# Designing a minibinder against a CHC2-type zinc finger domain

The target is a zinc finger CHC2-type domain-containing protein from Actinomycetota; the sequence shown may be one domain of it. Zinc fingers of this type are best known from bacterial DNA primases.

Target sequence: MSGRIRDTDVTYVRDNSPIDDVVGDYVQLKNAGGGQKKGLCPFHDEKTPSFHVTPSRGYFHCFGCQVGGDVIAFVMKMDHLTFTETIEKLAERIGYTLTYDESRGTSAPSGQRSRLVAANAAAAKFYQEHDIINR

The binder is an 81-residue minibinder. Each round makes one or more changes to the working design, meaning the best version so far, and a variant replaces it only if it ranks better.

Starting design: QPRELGSVDFSDVTVSLLEEEGYFKVIIQTPNGNWVFYAPDREVRAPVNDDTRVEWDPEERELTVYDRDDPDERVTLRFRQ

Co-folded model of the target and the binder:
Amino acid sequence: MSGRIRDTDVTYVRDNSPIDDVVGDYVQLKNAGGGQKKGLCPFHDEKTPSFHVTPSRGYFHCFGCQVGGDVIAFVMKMDHLTFTETIEKLAERIGYTLTYDESRGTSAPSGQRSRLVAANAAAAKFYQEHDIINR
Amino acid sequence: QPRELGSVDFSDVTVSLLEEEGYFKVIIQTPNGNWVFYAPDREVRAPVNDDTRVEWDPEERELTVYDRDDPDERVTLRFRQ
């Protein structure tokens, strides 16, 4: 049953998980003006609120420990989840059913190991080409 | 485990494209903090000071970094295969 979550489902879940709603499950947020909310950072120990959320842009940032990111990054860090587990959790939160693309329904586990090696080789090949366009 | 696919320096910002679990993610490192975004198919905003824009085009496999106030000055990273 496990596979790759369809990209359109990842996009849907991310776009329908407002960061202030999700962060609010973990952090008491108060209005901070300028369309921002703030609270005590859950990633480091502090007594002065320095953790900010900007819902219109979909990100958080802590001015104390300088960690920032999107809602997915927040939940991954808070709950110590993988990317896939995080999307599954956010999907459940909004009642959305995920579609998984079966990677190789007929593949044996040993075939999967061979495929992982090939994928790593493709990534290394990509680095070697250095196809960077400066403007 | 995330794997770095490429990175570009633009002004005082470093933008890296990585792959984790078969999905793309963008890391933006600045003097004021590090930002992690999972945004495979739309503009990734990294408003460290609200000037730098990061865009990802999954079909062309292109990462573009530019200054909002000077959009003609931009860097594009293109990932083959």

The site on the target combines three surfaces. One is helical, with Arg14, Arg57, Ile72, Ala73, Met76 and Phe83. One is the edge of a strand, around Tyr59, His61, Gln66 and Gly68. The third is made of loops, including Arg4, Ile5 and Asp70.

The binder's strand 4 lies at the centre. Its Asn34 and Val36 pair backbone to backbone with the target strand, Trp35 and Phe37 rest on Tyr59, and Tyr38 sits among Ile72, Ala73, Met76 and Phe83. Around this core, the binder's Glu21 and Tyr23 reach the Phe83 region, while Asp41 and Asp50 form salt bridges with target Arg14 and Arg57.

The structures and the effects on binding described here are all computed estimates, and none has been measured.

## Round 1: F37I/Y38I/R42E

Might the F37I/Y38I/R42E variant be expected to bind the target more poorly? Yes, much poorer binding is expected, and the working design stays as it was.

Phe37 and Tyr38 are neighbours on binder strand 4. Phe37 rests on target Tyr59 and Asp70. Tyr38 covers Ile72, Ala73, Met76 and Phe83, and its backbone bonds to Arg14 and Asp70. Arg42, in the next loop, has no steady contact. The model finds no reliable placement for the variant. Losing two aromatic rings from the centre is a likely reason, though the three changes can't be separated.

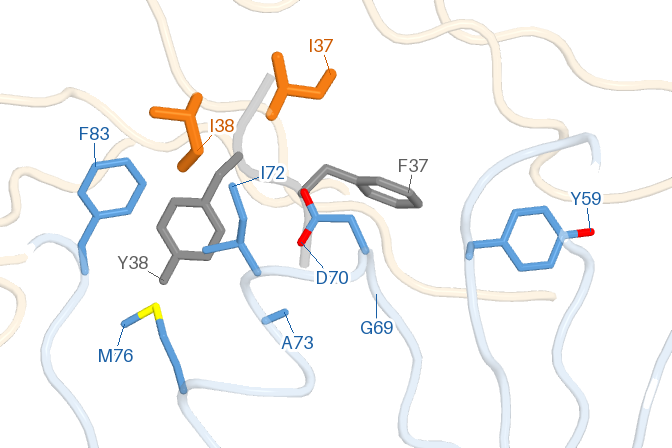
Close-up of F37I and Y38I laid onto the earlier pose, with the old side chains gray, the new ones orange and target residues blue, including Tyr59, Asp70, Ile72, Ala73, Met76 and Phe83. Dashes in these pictures mark polar contacts in a single prediction; a bond that most other predictions lack is treated as absent in the text.

## Round 2: K25E

Describe the binding consequence of the K25E variant. Decline, by prediction, and a large one; the working design is unchanged.

Lys25 is on binder strand 3 and has no steady contact with the target. The change swaps a positive side chain for a negative one, and the model can no longer place the binder with confidence. Since Lys25 touches nothing on the target, the contacts don't explain the drop.

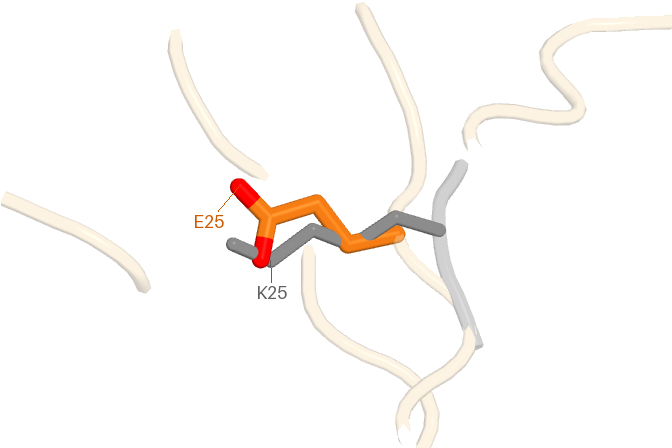
Close-up of K25E laid onto the earlier pose, where no target residue is close enough to be drawn.

## Round 3: L18Y/N32L/E43P

Assess whether the L18Y/N32L/E43P variant is likely to gain or lose affinity for the target. It is likely to gain affinity, so all three changes enter the working design.

Leu18 (strand 2) and Glu43 (a loop) have no steady target contact before or after. Residue 32, in the loop before strand 4, bonds to target His61 through its backbone, and that bond survives the switch from asparagine to leucine. The binder shifts: Asp41 now rests on Thr11, while Glu21 gives up its contact with Phe83 and its bonds to Thr84. With contacts both won and lost, the gain isn't clearly explained, and no single change can be credited.

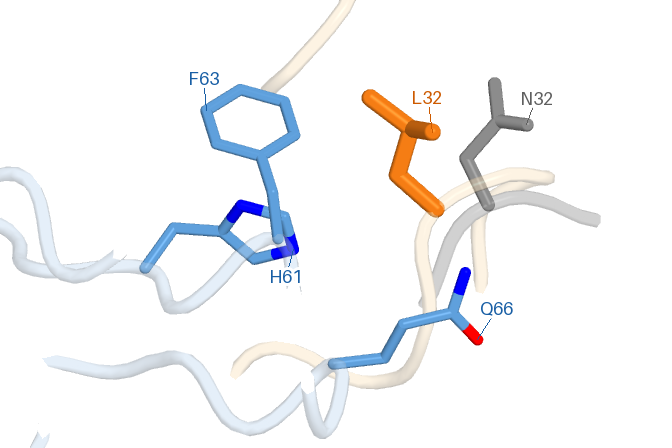
Close-up of N32L, with target residues His61, Phe63 and Gln66.

## Round 4: K25E

Good or bad for binding: K25E, now tried on the new working design? Bad, according to the prediction, and by a wide margin; the change is dropped.

Lys25 still makes no steady contact with the target, and its replacement by glutamate again leaves the model without a trustworthy placement. The interface offers no explanation. Because K25E is the only change here, as it was before, the predicted penalty belongs to it on both backgrounds.

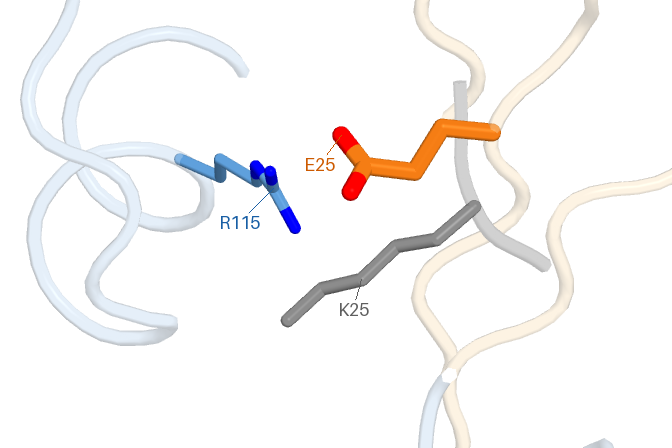
Close-up of K25E in the newer design, with target residue Arg115.

## Round 5: E4R/V36G/Y38R

Might the E4R/V36G/Y38R variant be expected to bind the target more poorly? Yes, far poorer binding is expected, and the working design stands.

Glu4, on strand 1, has no steady contact. Val36 pairs with target Gly68 and Asp70 through its backbone and rests its side chain on Ala73. Tyr38 fills the pocket around Ile72, Ala73, Met76 and Phe83. No dependable pose comes back for the variant. A likely factor is that Y38R places a charge among mostly greasy residues and close to target Arg14, which is also positive, but V36G and E4R may contribute.

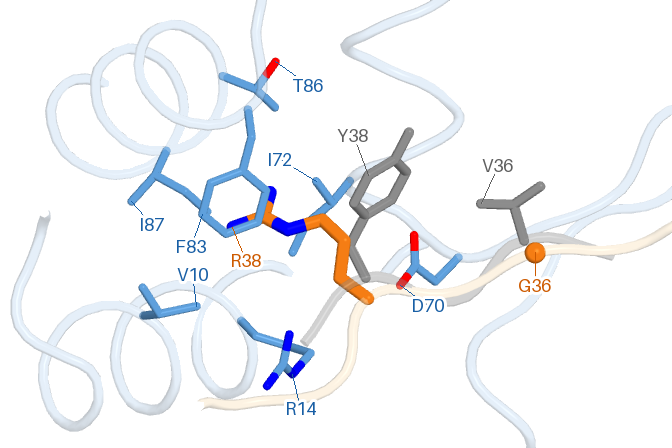
Close-up of V36G and Y38R laid onto the earlier pose, with target residues including Val10, Arg14, Asp70, Ile72 and Phe83.

## Round 6: E21Q/L32F/R45M

Describe the binding consequence of the E21Q/L32F/R45M variant. Decline, a large one as modelled, so none of the three is kept.

All three residues are in binder loops. Glu21 rests on target Thr82, Leu32 bonds to His61 through its backbone, and Arg45 lies along Arg57 despite their matching charges. In the variant, Gln21 only grazes Arg4 and Thr84, Phe32 loses the His61 bond and just reaches Gln66, and Met45 makes slight contact with Arg57 and Tyr59. The binder also shifts, bringing Asp41 near Asp15, and two negative charges side by side probably don't help.

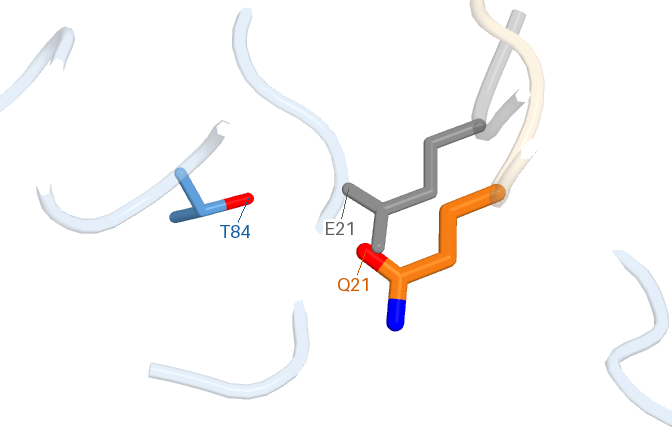
Close-up of E21Q, with the old binder laid onto the new pose and target residue Thr84.

## Round 7: L32V/P40R/Q81M

Assess whether the L32V/P40R/Q81M variant is likely to gain or lose affinity for the target. It is likely to lose a great deal, and the working design carries on unchanged.

Leu32 holds His61 through its backbone. Pro40, in the loop after strand 4, lightly touches Arg14, and Gln81, at the binder's far end, lightly touches Ser107. The predicted complex loses its definition. P40R sets a positive side chain beside the positive Arg14, which may be part of the problem, though the trio can't be untangled.

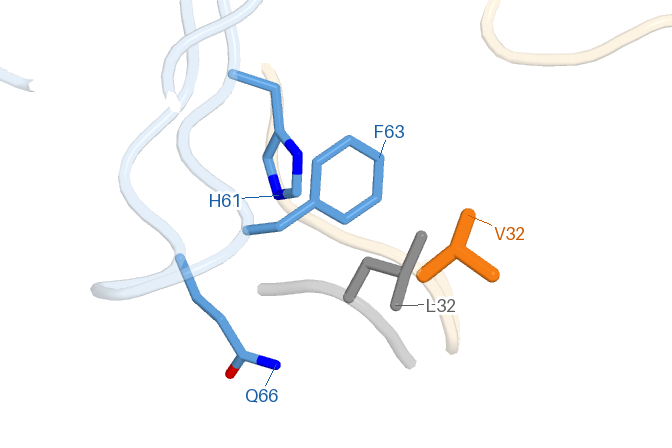
Close-up of L32V laid onto the earlier pose, with target residues His61, Phe63 and Gln66.

## Round 8: L5F/E21R/R80Q

Good or bad for binding: L5F/E21R/R80Q? Bad, and strongly so by prediction; all three changes are discarded.

Leu5 (strand 1) and Arg80 (near the end of the chain) have no steady contact with the target. Glu21 does, resting on Thr82. The model can't settle on a pose for the variant. E21R reverses the charge of the one contacting residue in the set, which could plausibly matter, but the other two changes haven't been ruled out.

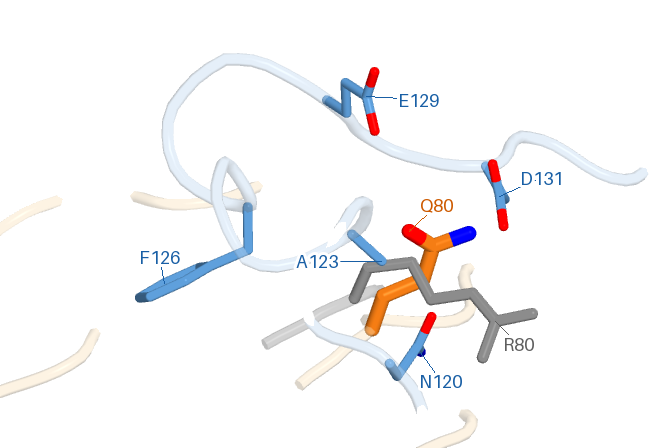
Close-up of R80Q laid onto the earlier pose, with target residues Asn120, Ala123, Phe126, Glu129 and Asp131.

## Round 9: Y38D/A39Q/D50E

Might the Y38D/A39Q/D50E variant be expected to bind the target more poorly? Yes, much more poorly, and the working design remains in place.

Tyr38 occupies its greasy pocket. Ala39, next to it, bonds to Arg14 through its backbone and touches Phe83. Asp50 forms a salt bridge with Arg57, and D50E keeps that negative charge. The variant has no pose the model trusts. The likeliest culprit is Y38D, which trades a large aromatic side chain for a small charged one, but this remains an inference from a combined change.

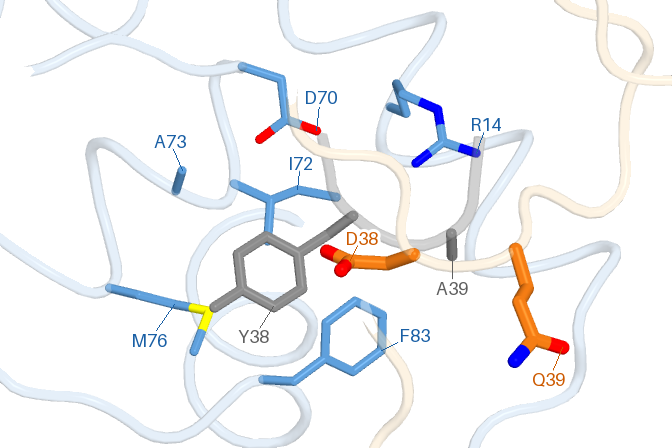
Close-up of Y38D and A39Q laid onto the earlier pose, with target residues Arg14, Asp70, Ile72, Ala73, Met76 and Phe83.

## Round 10: Y23L/R45A/V75I

Describe the binding consequence of the Y23L/R45A/V75I variant. Decline, again a large one in the model, and nothing is carried forward.

Tyr23, on strand 3, rests on target Arg4 and Phe83, and its side chain bonds to the backbone of Ile5. Arg45 lies against Arg57, and Val75 (strand 7) touches nothing steadily. The variant's placement is too uncertain to read. Leucine has no polar group with which to replace tyrosine's bond to Ile5, a plausible cost, though R45A also removes a contacting side chain.

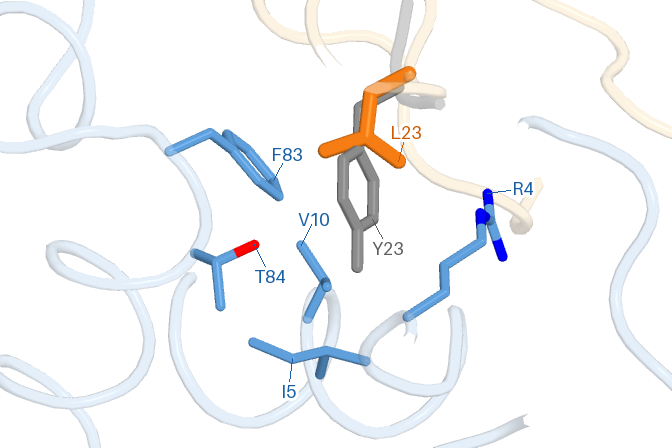
Close-up of Y23L laid onto the earlier pose, with target residues Arg4, Ile5, Val10, Phe83 and Thr84.

## Round 11: D41S

Assess whether the D41S variant is likely to gain or lose affinity for the target. It is likely to lose affinity, and by a lot; aspartate stays.

Asp41, in the loop after strand 4, bonds to Thr11, rests against it and forms a salt bridge with Arg14. Ser41 keeps the hydrogen bond to Thr11 but loses the other two contacts. The binder shifts, and Tyr23 gains contact with Ile5. Serine has no charge to offer Arg14, which probably accounts for much of the predicted loss, and here only one change is in play.

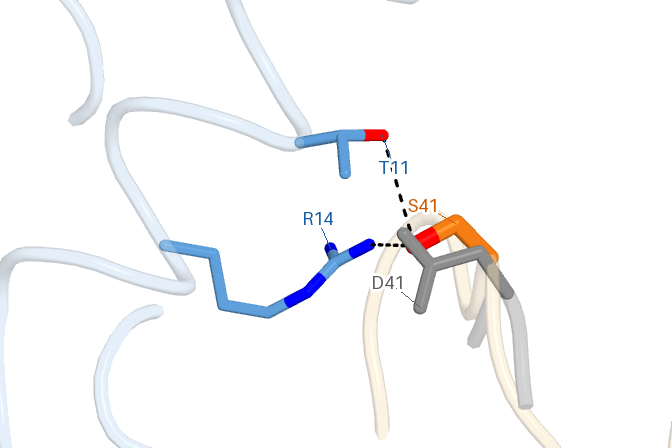
Close-up of D41S, with target residues Thr11 and Arg14.

## Round 12: Y23I

Good or bad for binding: Y23I on its own? Bad, with a large predicted drop, so Tyr23 stays.

Tyr23 spans target Arg4 and Phe83 and bonds to the backbone of Ile5. With isoleucine there, the model no longer gives a confident complex. Isoleucine is greasy enough for Phe83 but has neither a ring nor a polar group, which is the probable reason. Since nothing else changes, the predicted loss can be assigned to this position.

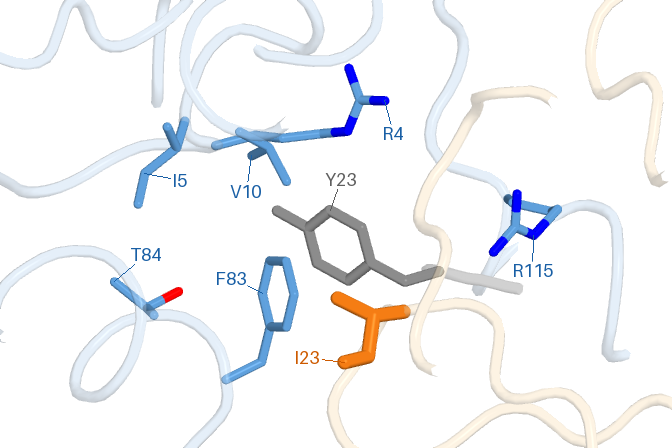
Close-up of Y23I, with target residues Arg4, Ile5, Val10, Phe83, Thr84 and Arg115.

## Round 13: N34P

Might the N34P variant be expected to bind the target more poorly? No; it should bind better, and proline joins the working design.

Residue 34 is at the start of binder strand 4, where it pairs backbone to backbone with target Gly68. That pairing is still present with proline, while the binder as a whole shifts somewhat. The listed contact is the same before and after, so it doesn't explain the gain. As a single change, though, N34P earns the predicted credit by itself.

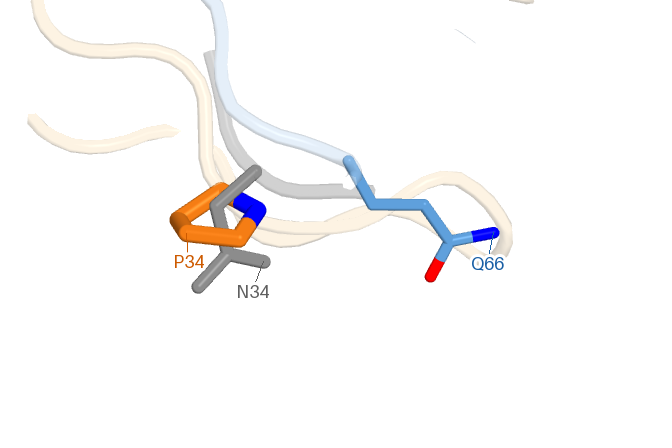
Close-up of N34P, with target residue Gln66.

## Round 14: P34T/W35L/R74K

Describe the binding consequence of the P34T/W35L/R74K variant. Decline, and a large one by prediction; the working design keeps Pro34, Trp35 and Arg74.

Thr34 pairs with both Gln66 and Gly68, one partner more than Pro34 has. Trp35 rests on Tyr59, His61 and Gly68, whereas Leu35 reaches only Tyr59 and Gly68. Arg74, on strand 7, is away from the target. Leu32 also loses its contact with His61, while Phe37 gains Asp70. The smaller, non-aromatic Leu35 is a reasonable suspect, but P34T was changed alongside it.

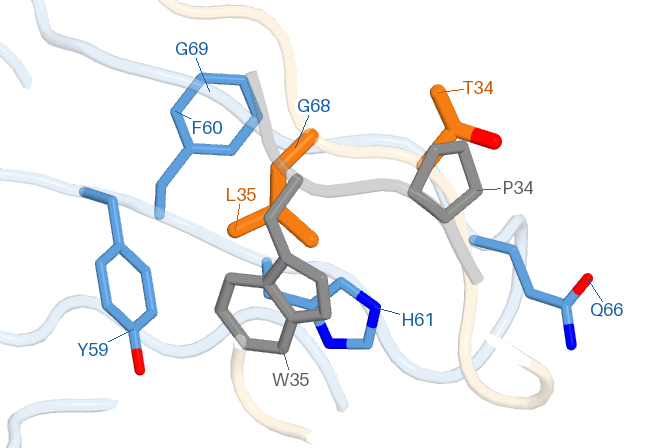
Close-up of P34T and W35L, with target residues including Tyr59, His61, Gln66 and Gly68.

## Round 15: Y23H/R45F/E73L

Assess whether the Y23H/R45F/E73L variant is likely to gain or lose affinity for the target. It is likely to lose a large amount, and the changes are set aside.

His23 keeps every listed contact of Tyr23: Arg4, Phe83 and the backbone of Ile5. Phe45 still rests on Arg57, without the clash of like charges, and Leu73 picks up Ala123. Elsewhere, Leu32 loses its contact with His61 and Asp41 its contact with Thr11, while Phe37 gains Asp70. Those two losses may matter, but they seem small beside so large a drop, so the contacts explain it only in part.

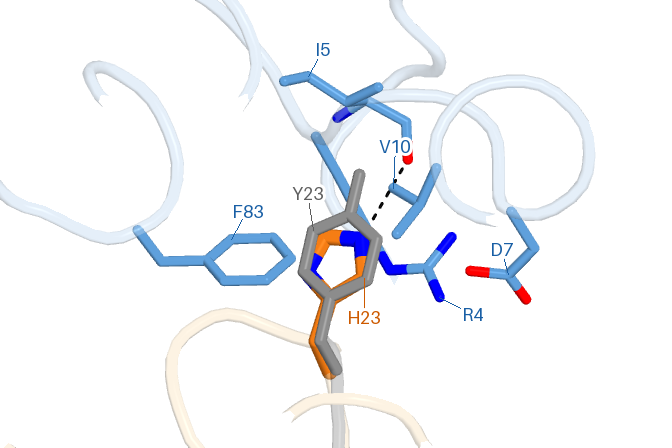
Close-up of Y23H, with the old binder laid onto the new pose and target residues Arg4, Ile5, Asp7, Val10 and Phe83.

## Round 16: F37M/Y38Q/A39D

Good or bad for binding: F37M/Y38Q/A39D? Bad, and heavily so in the prediction; the working design is untouched.

These three residues run from the end of strand 4 into the next loop. Phe37 rests on Tyr59, Tyr38 fills the pocket by Ile72 and Met76, and Ala39 bonds to Arg14 through its backbone while touching Phe83. No firm pose emerges for the variant. Glutamine is polar and has no ring, so it probably suits that greasy pocket poorly, although its neighbours changed too.

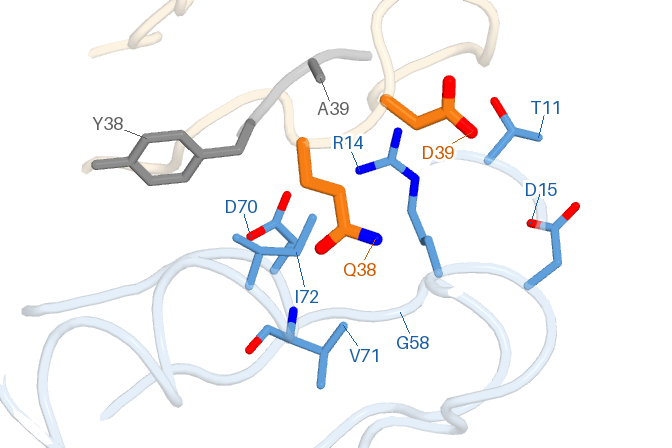
Close-up of Y38Q and A39D laid onto the earlier pose, with target residues including Thr11, Arg14, Asp15, Asp70 and Ile72.

## Round 17: L32V/E73R/L77F

Might the L32V/E73R/L77F variant be expected to bind the target more poorly? Yes, far more poorly, and none of the changes is adopted.

Val32 keeps both of Leu32's contacts with His61, the backbone bond and the side-chain packing. Residues 73 and 77, in and beside strand 7, have no steady contact before or after. The binder's position shifts, but nothing listed is lost, so the contacts leave this large decline unexplained.

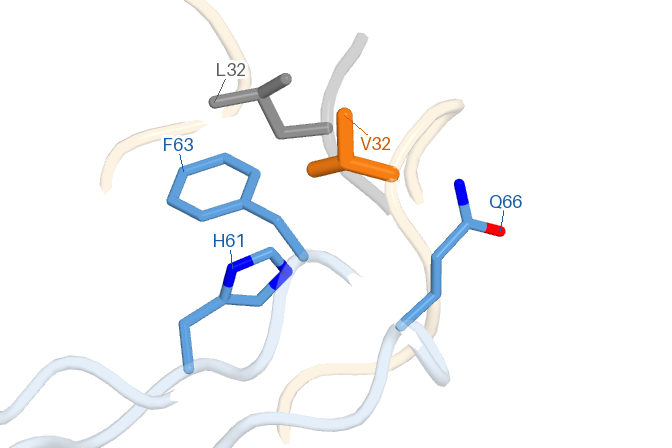
Close-up of L32V in the later design, with target residues His61, Phe63 and Gln66.

## Round 18: E4R/V75K/R78N

Describe the binding consequence of the E4R/V75K/R78N variant. Improvement, as predicted, and all three changes enter the working design.

Position 4 is on strand 1, and positions 75 and 78 are on strand 7. None of them touches the target steadily before or after. The binder shifts, and the backbone of Arg45 gains a bond to target Arg57. That extra bond may contribute, but the route to it from these distant changes isn't visible, and the trio can't be divided.

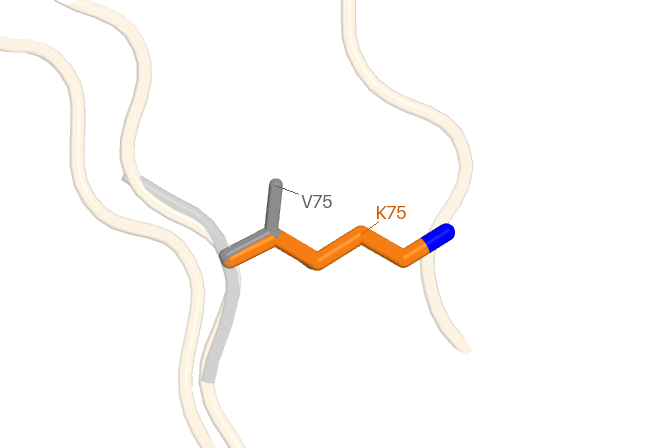
Close-up of V75K, with the old binder laid onto the new pose and no target residue close enough to be drawn.

## The best design

The version from round 18 is the best overall, and it is predicted to be far better than the start. It carries E4R, L18Y, N32L, N34P, E43P, V75K and R78N.

Final design: QPRRLGSVDFSDVTVSLYEEEGYFKVIIQTPLGPWVFYAPDRPVRAPVNDDTRVEWDPEERELTVYDRDDPDERKTLNFRQ

Its modelled interface is confident. The strand 4 core is intact, Glu21 again reaches Phe83 and Thr84, Leu32 touches His61 and Phe63, and Arg42 forms a salt bridge with target Asp15.

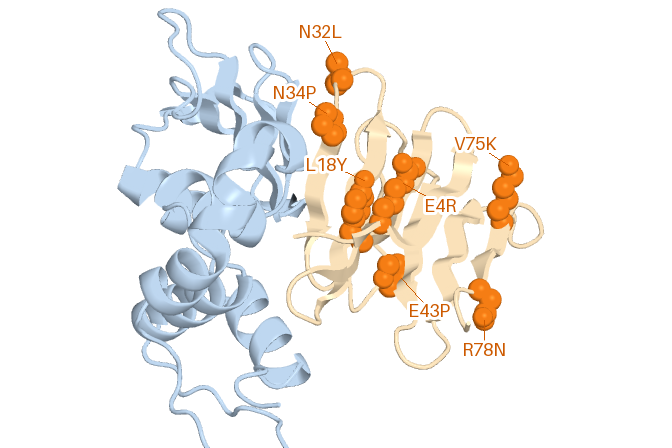
The whole final complex, with the target pale blue, the binder pale orange and the side chains that differ from the start shown as orange spheres.

## What this target wants from a binder

The predictions favor a large aromatic side chain with some polarity at position 38, set among target Ile72, Ala73, Met76 and Phe83. Isoleucine, arginine, aspartate and glutamine all came with large declines there, though always alongside other changes. Position 23 also favors tyrosine: isoleucine alone was costly, and leucine and histidine fared badly in company.

Position 41 favors a negative charge facing target Arg14, since serine alone lost much of the predicted binding. Trp35 and Phe37 look worth keeping as aromatics against Tyr59, though neither was tested alone. At position 34, proline improved on asparagine by itself. Leucine at 32 arrived in a winning trio, while valine and phenylalanine appeared only in losing ones.

The predictions advise against a positive side chain near Arg14, as in Y38R and P40R, and against removing the negative charge of Glu21, though all of these were tested in combination. Arg45 is best left alone for now: it sits beside a like charge, yet every set that replaced it declined. Finally, a residue far from the target isn't automatically free to change. K25E failed twice on its own without touching the site, while E4R/V75K/R78N helped from a distance.